The target is a bacterial UPF0033 domain-containing protein.

Target sequence: MTENITPDETLDCSGLSCPMPLLKTKKFIGGMKSGQVLEVISTDPGTKNDLPAFAKKGGHEFLGTKDEDGRSKLYLKVK

Starting minibinder sequence: SPYNMSTEELKRRIREAVDEDPGSMRRFIARQLGVDAKPEEVWDAMLDRLAAIIRERHPAVLPLWQ

Computed backbone of the complex, before any changes:
Amino acid sequence: MTENITPDETLDCSGLSCPMPLLKTKKFIGGMKSGQVLEVISTDPGTKNDLPAFAKKGGHEFLGTKDEDGRSKLYLKVK
Amino acid sequence: SPYNMSTEELKRRIREAVDEDPGSMRRFIARQLGVDAKPEEVWDAMLDRLAAIIRERHPAVLPLWQ
């Protein structure tokens, strides 16, 4: 369980299907500073596997996932 | 404007996206084309069809690839 993570920014991708959550995340991160934490909210179940892989490939740090009420909140730290 | 992206530029961006996020893009491509294409099997004819589909039915993707 991902507790006590306070994100610097939140990107709400609820209702969006692949590839939109990942494409929006990549674009959004481009405007963020190194070390900032992004919370991505997604209802696409594929995001839970795709976002950690995306973070690893991009050099970002994947911090964890919190699931609630049919939504996933995924946390990554921008390189 | 991202909505004036040429077909060749759009195809290049699709290939880049498949390279960066093969899982998400593979599922998207399968939904649009009705086939399960592996990333290494993404070729010209498929890209032509997918580019046309994106431009017509998924234009919100284009500004994300500026």

All structures and binding outcomes described here are predicted by computation, and none has been measured.

## Round 1: Ser24

Mutating serine 24 to tyrosine, in the binder's second helix, is predicted to weaken binding severely. The serine sits against target Asp50, whereas the variant has no reliably modelled binding position. A bulky ring probably does not fit so close to the target. The starting design remains the current lead.

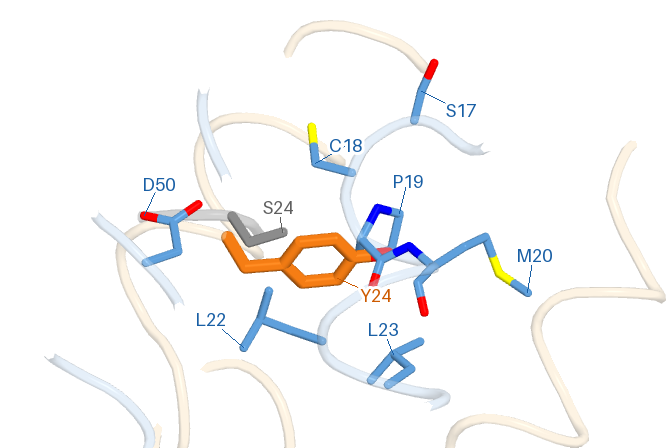
Serine 24 to tyrosine is overlaid on the earlier pose, with the old side chain gray, the new one orange and target residues, including Pro19, Leu22 and Asp50, blue. These views use one predicted model apiece and draw its polar contacts as dashes; the description keeps to bonds found in a majority of the models.

## Round 2: Leu64

Changing leucine 64 to proline, in the binder's fourth helix, gives a much poorer predicted binder. The leucine lies against target Met20, Leu23, Lys24 and Lys27, and no convincing complex emerges without it. Proline probably gives up much of this nonpolar packing and may also distort the helix.

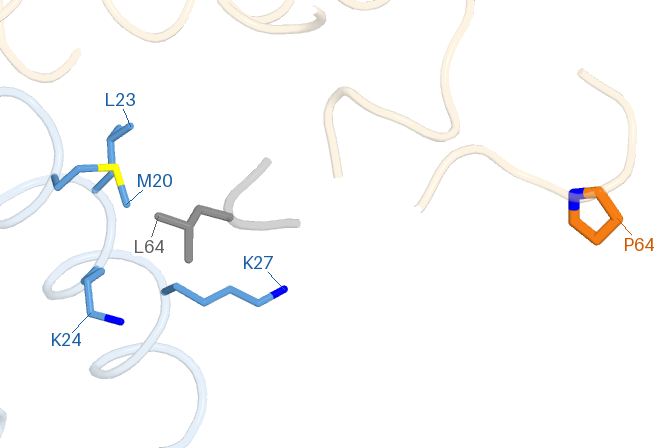
Leucine 64 to proline is overlaid on the earlier pose beside target Met20, Leu23, Lys24 and Lys27.

## Round 3: Ala30

With alanine 30 mutated to lysine in helix 2, the design is predicted to bind far worse. The alanine makes no consistent contact with the target and the variant's placement is uncertain, so the contacts do not explain the loss.

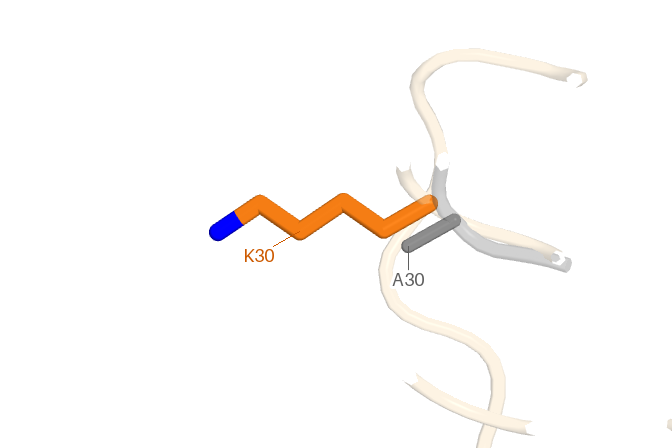
Alanine 30 to lysine is overlaid on the earlier pose, with no target residue near enough to draw.

## Round 4: Phe28

The mutation of phenylalanine 28 to leucine, also in helix 2, is predicted to weaken binding sharply. The ring rests on Cys18 and Pro19 in a target loop, while the leucine variant finds no dependable fit. Since leucine is also hydrophobic, the site may need the broad, flat face of an aromatic ring.

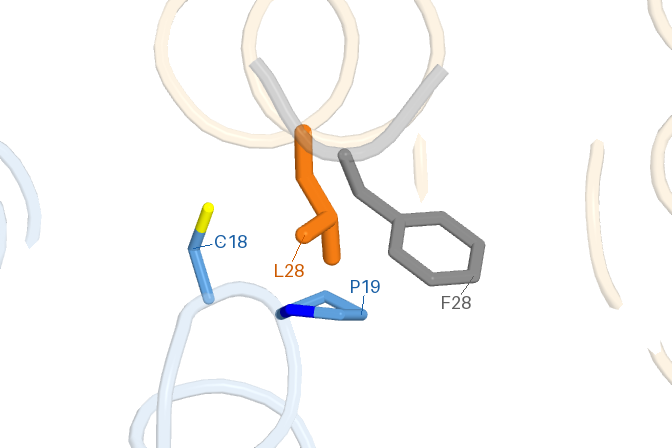
Phenylalanine 28 to leucine is overlaid on the earlier pose next to target Cys18 and Pro19.

## Round 5: Val61 and Trp65

Together, valine 61 to methionine and tryptophan 65 to leucine make a better predicted binder, which becomes the current lead. Both original helix 4 residues touch target Leu23. Their replacements keep that contact, and the longer, flexible methionine also reaches target Pro19 and Met20.

Elsewhere, binder Pro22 now meets target Leu22 and Asp50, and binder Ser24 meets target Pro19. Binder Glu20 loses its packing against target Lys26, while binder Asp21 draws away from target Leu22 and the like-charged Asp50. Wider hydrophobic coverage and less repulsion may both help, but neither mutation can be credited alone.

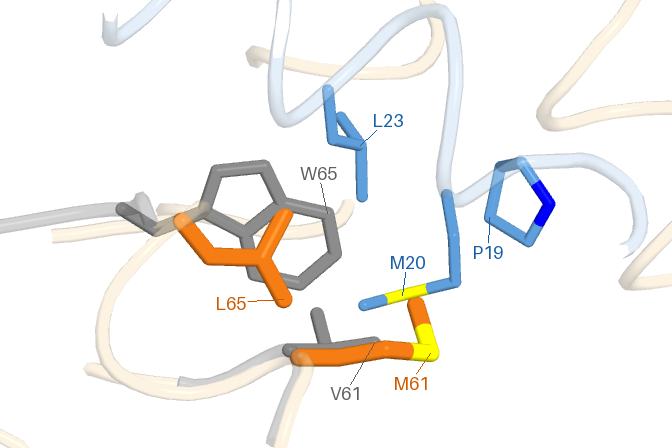
Valine 61 to methionine and tryptophan 65 to leucine are shown with target Pro19, Met20 and Leu23.

## Round 6: Phe28 and Leu64

A variant combining phenylalanine 28 to leucine with leucine 64 to glutamate is predicted to bind much worse than the current lead. In the lead, Phe28 covers target Pro19, and Leu64 spans target Met20, Leu23, Lys24 and Lys27. The variant's contacts are uncertain. Glutamate could pair with the lysines but is a poor match for the nonpolar residues. Its share of the loss is unclear, because the position 28 mutation is damaging by itself in round 4.

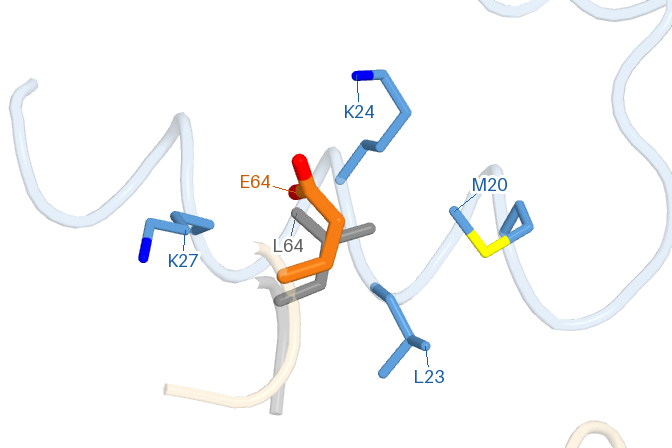
Leucine 64 to glutamate is shown with target Met20, Leu23, Lys24 and Lys27.

## Round 7: Asp21

Mutating aspartate 21 to isoleucine, in the loop before helix 2, yields a far poorer predicted binder. The aspartate only grazes target Leu22, and the variant cannot be placed with confidence. So slight a contact does not account for the size of the effect.

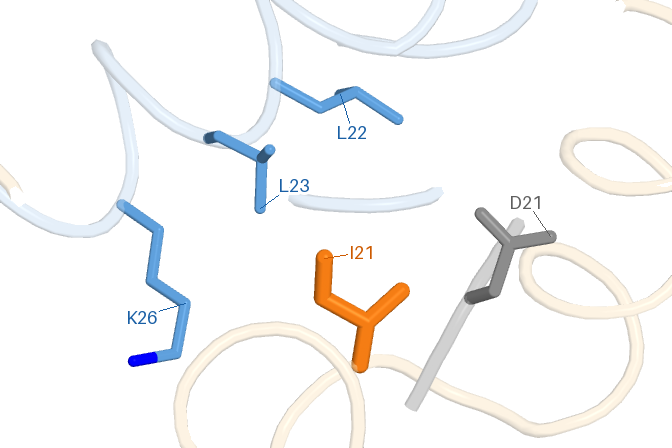
Aspartate 21 to isoleucine is shown near target Leu22, Leu23 and Lys26.

## Round 8: Pro22

The mutation of proline 22 to tyrosine, at the start of helix 2, is predicted to strengthen binding and is carried forward. The proline touches target Leu22 and Asp50, whereas the tyrosine reaches target Ala53 and Lys57. Its ring may benefit from lying against the alanine methyl group and the lysine's hydrocarbon stem. Binder Asp21 also regains contact with target Leu22, while binder Met25 loses contact with target Leu23.

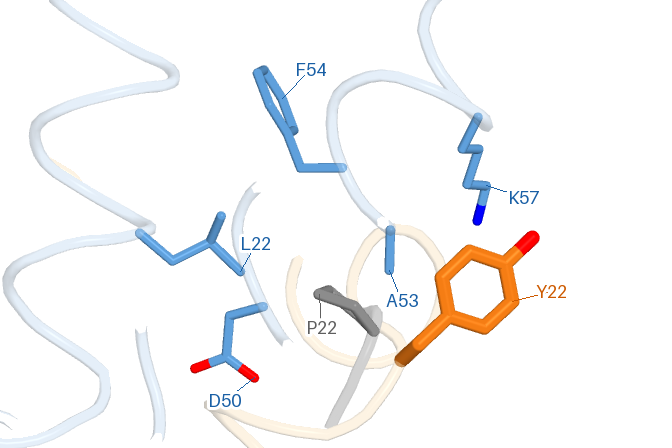
Proline 22 to tyrosine is shown with target Leu22, Asp50, Ala53, Phe54 and Lys57.

## Round 9: Ser1 and Met61

Pairing serine 1 to glutamine with methionine 61 to phenylalanine produces a much poorer predicted binder. The terminal serine has no lasting target contact, while Met61 fits against target Pro19 and Met20. The variant has no well-defined binding mode. A rigid ring may fit badly where methionine can bend, although the two mutations are not tested separately.

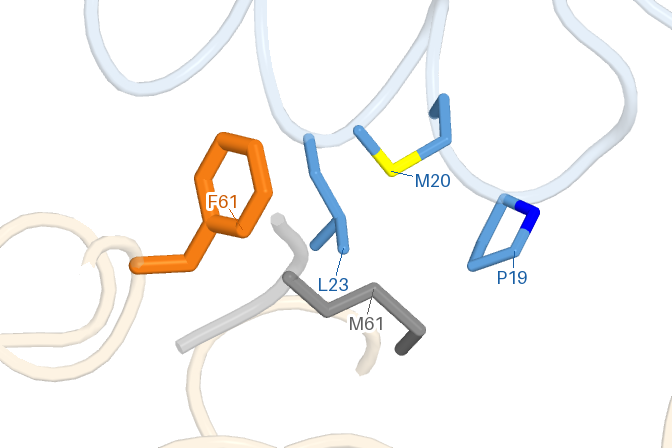
Methionine 61 to phenylalanine is overlaid on the earlier pose beside target Pro19, Met20 and Leu23.

## Round 10: Gly23 and Gln66

Glycine 23 to lysine and glutamine 66 to glutamate are jointly predicted to weaken binding greatly. Gly23 in helix 2 just brushes target Asp50, as the terminal Gln66 does target Lys27. Each new charge would complement its target neighbor, yet no credible complex results. Crowding at position 23 is one possible cause.

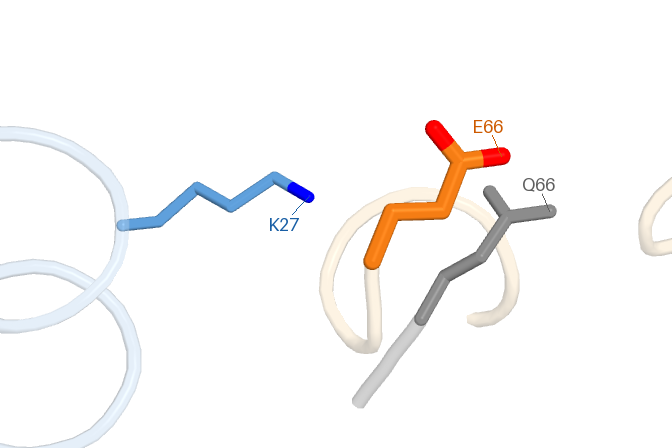
Glutamine 66 to glutamate is overlaid on the earlier pose near target Lys27.

## Round 11: Leu64 and Leu65

With leucine 64 mutated to glutamine and leucine 65 to tryptophan, the design is predicted to bind far worse. Both leucines contact target Leu23, and Leu64 also contacts target Met20, Lys24 and Lys27. The variant's interface is unresolved. Because the starting design accommodates Trp65, the polar glutamine is the likelier cause, though it is not isolated here.

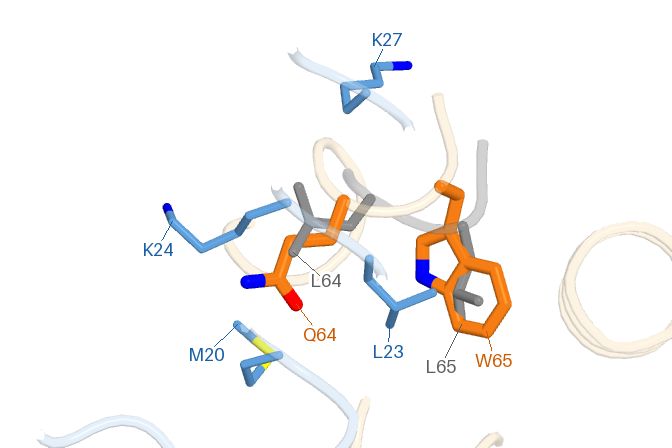
Leucine 64 to glutamine and leucine 65 to tryptophan are overlaid on the earlier pose with target Met20, Leu23, Lys24 and Lys27.

## Round 12: Asp21

Aspartate 21 to isoleucine, now in the lead carrying Tyr22, gives a much poorer predicted binder. Here the aspartate rests against target Leu22, a seemingly suitable partner for isoleucine, but the variant has no trustworthy placement. The contacts leave this result unexplained.

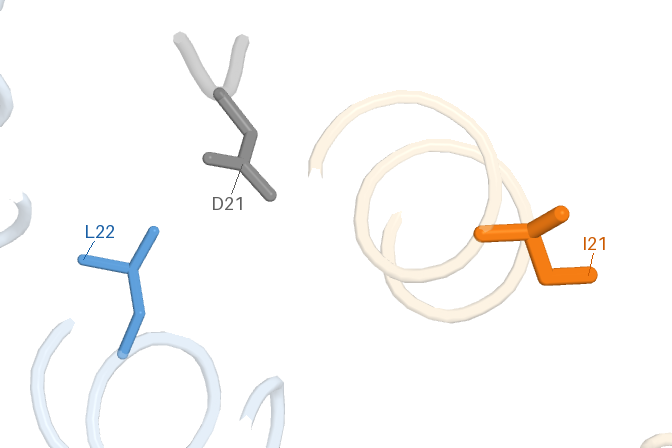
Aspartate 21 to isoleucine is overlaid on the earlier pose next to target Leu22.

## Round 13: Arg31

Changing arginine 31 to lysine in helix 2 is predicted to weaken binding markedly. The arginine donates a hydrogen bond to the backbone of target Cys18, whereas the lysine makes no persistent target contact. Binder Asp21 also loses its packing against target Leu22. Since the charge is preserved, arginine's reach and guanidinium group appear to be what matters.

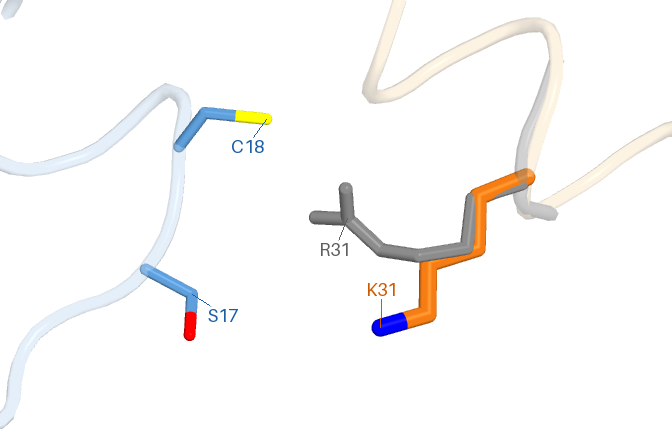
Arginine 31 to lysine is shown with target Ser17 and Cys18.

## Round 14: Gly23

The glycine 23 to alanine variant is predicted to bind much worse. The glycine makes only glancing contact with target Asp50, yet one added methyl group leaves the complex ill-defined. Taken with round 10, this suggests that the position tolerates side chains poorly, although the contacts do not show why.

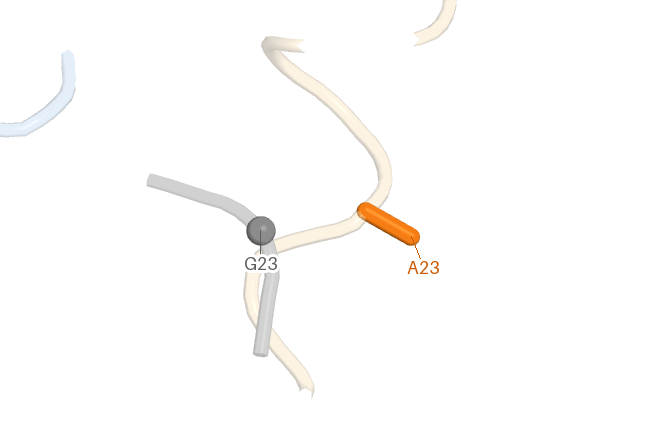
Glycine 23 to alanine is shown, with no target residue near enough to draw.

## Round 15: Arg31

Mutating arginine 31 to alanine makes a far poorer predicted binder. A methyl side chain cannot supply the hydrogen bond to the backbone of target Cys18, and the variant settles into no reliable orientation. As with lysine, losing that bond is a plausible cause.

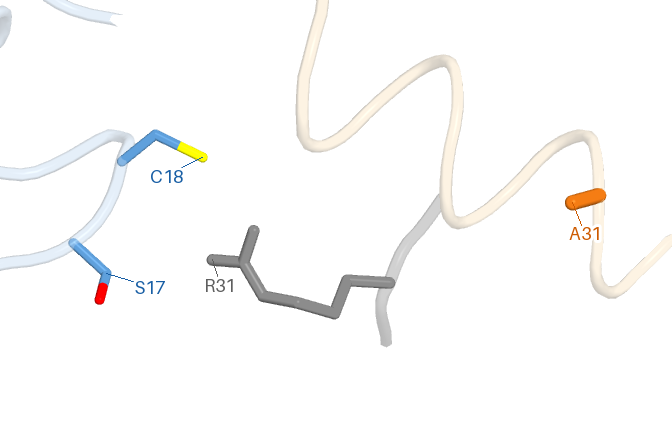
Arginine 31 to alanine is overlaid on the earlier pose beside target Ser17 and Cys18.

## Round 16: Trp43

With tryptophan 43 mutated to threonine in a binder loop, the design is predicted to bind better and becomes the current lead. Neither residue makes consistent contact with the target, so the contacts offer no explanation. An indirect effect on the binder's fold is possible.

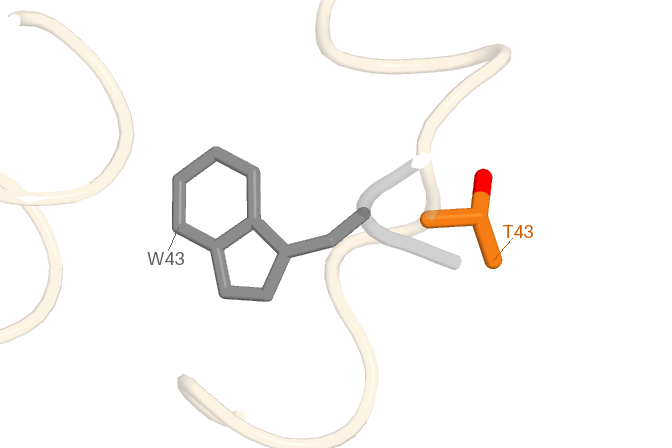
Tryptophan 43 to threonine is shown, with no target residue near enough to draw.

## Round 17: Asp21

Aspartate 21 to isoleucine, now in the lead carrying Thr43, is predicted to strengthen binding and is kept. The aspartate touches target Leu22 and forms a salt bridge with target Lys26. Isoleucine instead nestles among target Leu22, Leu23 and Phe54, a good match for a branched nonpolar side chain.

Binder Glu20 gains packing against target Lys26 and loses a backbone hydrogen bond to target Lys57. Binder Ser24 exchanges its hydrogen bond to target Asp50 for one involving the backbone, and binder Arg27 gains a salt bridge to target Asp44.

The same mutation fares badly in rounds 7 and 12, and only Thr43 distinguishes this background from that of round 12. Any benefit from the hydrophobic packing therefore seems to depend on the rest of the binder.

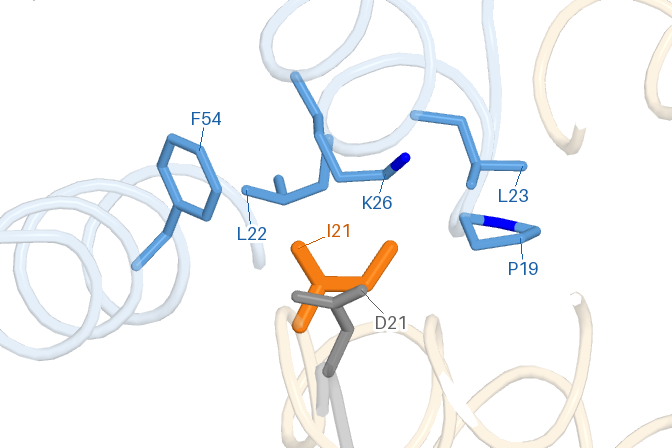
Aspartate 21 to isoleucine is shown with target Pro19, Leu22, Leu23, Lys26 and Phe54.

## Round 18: Met25 and Leu65

Combining methionine 25 to glutamine with leucine 65 to arginine gives a much poorer predicted binder than the current lead. Met25 in helix 2 lies on target Pro19, and Leu65 in helix 4 on target Leu23. The variant has no convincing bound arrangement. Both mutations put polar groups at nonpolar contacts, and either or both may be responsible.

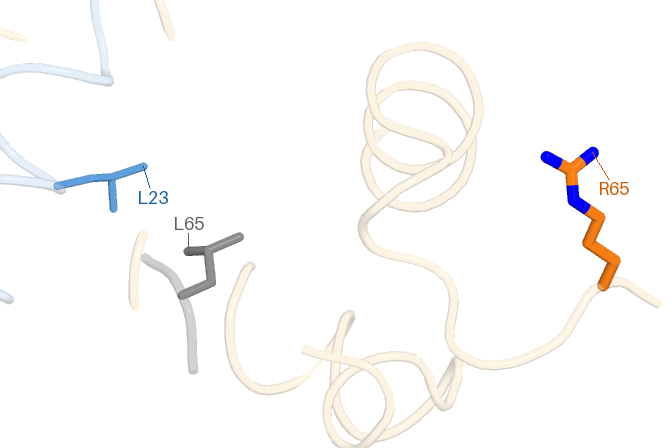
Leucine 65 to arginine is overlaid on the earlier pose next to target Leu23.

## Final design and target preferences

The best design is the lead from round 17, which is predicted to bind far better than the start. It carries aspartate 21 to isoleucine, proline 22 to tyrosine, tryptophan 43 to threonine, valine 61 to methionine and tryptophan 65 to leucine, and its interface is modelled with confidence.

Final sequence: SPYNMSTEELKRRIREAVDEIYGSMRRFIARQLGVDAKPEEVTDAMLDRLAAIIRERHPAMLPLLQ

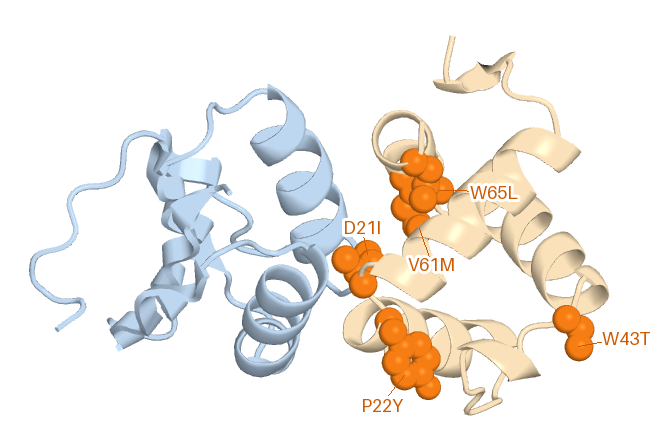
The final complex is shown with the target pale blue, the binder pale orange and the side chains that differ from the start as orange spheres.

The predictions favor a binder that covers target Pro19, Met20, Leu22 and Leu23 with closely fitting nonpolar side chains. Helix 2 supplies Met25 and the aromatic Phe28, and helix 4 supplies a flexible Met61 alongside Leu64 and Leu65. Binder Ile21 extends this surface to target Phe54, but is favored only in the background containing Thr43. Binder Tyr22 is favored when introduced, although it is not among the final design's main contacts.

Around this patch, the favored design uses Arg31 to hydrogen-bond to the backbone of target Cys18, Arg27 to pair with target Asp44 and Asp50, and Glu20 to pair with target Lys26. Binder positions 23 and 24, near target Asp50, do best as glycine and serine among the residues tried.

The predictions disfavor added bulk at binder positions 23 and 24, leucine at 28, lysine at 30, a shorter side chain at 31 and proline at 64. On the less direct evidence of paired mutations, they also argue against phenylalanine at 61 and polar or charged side chains at 25, 64 and 65.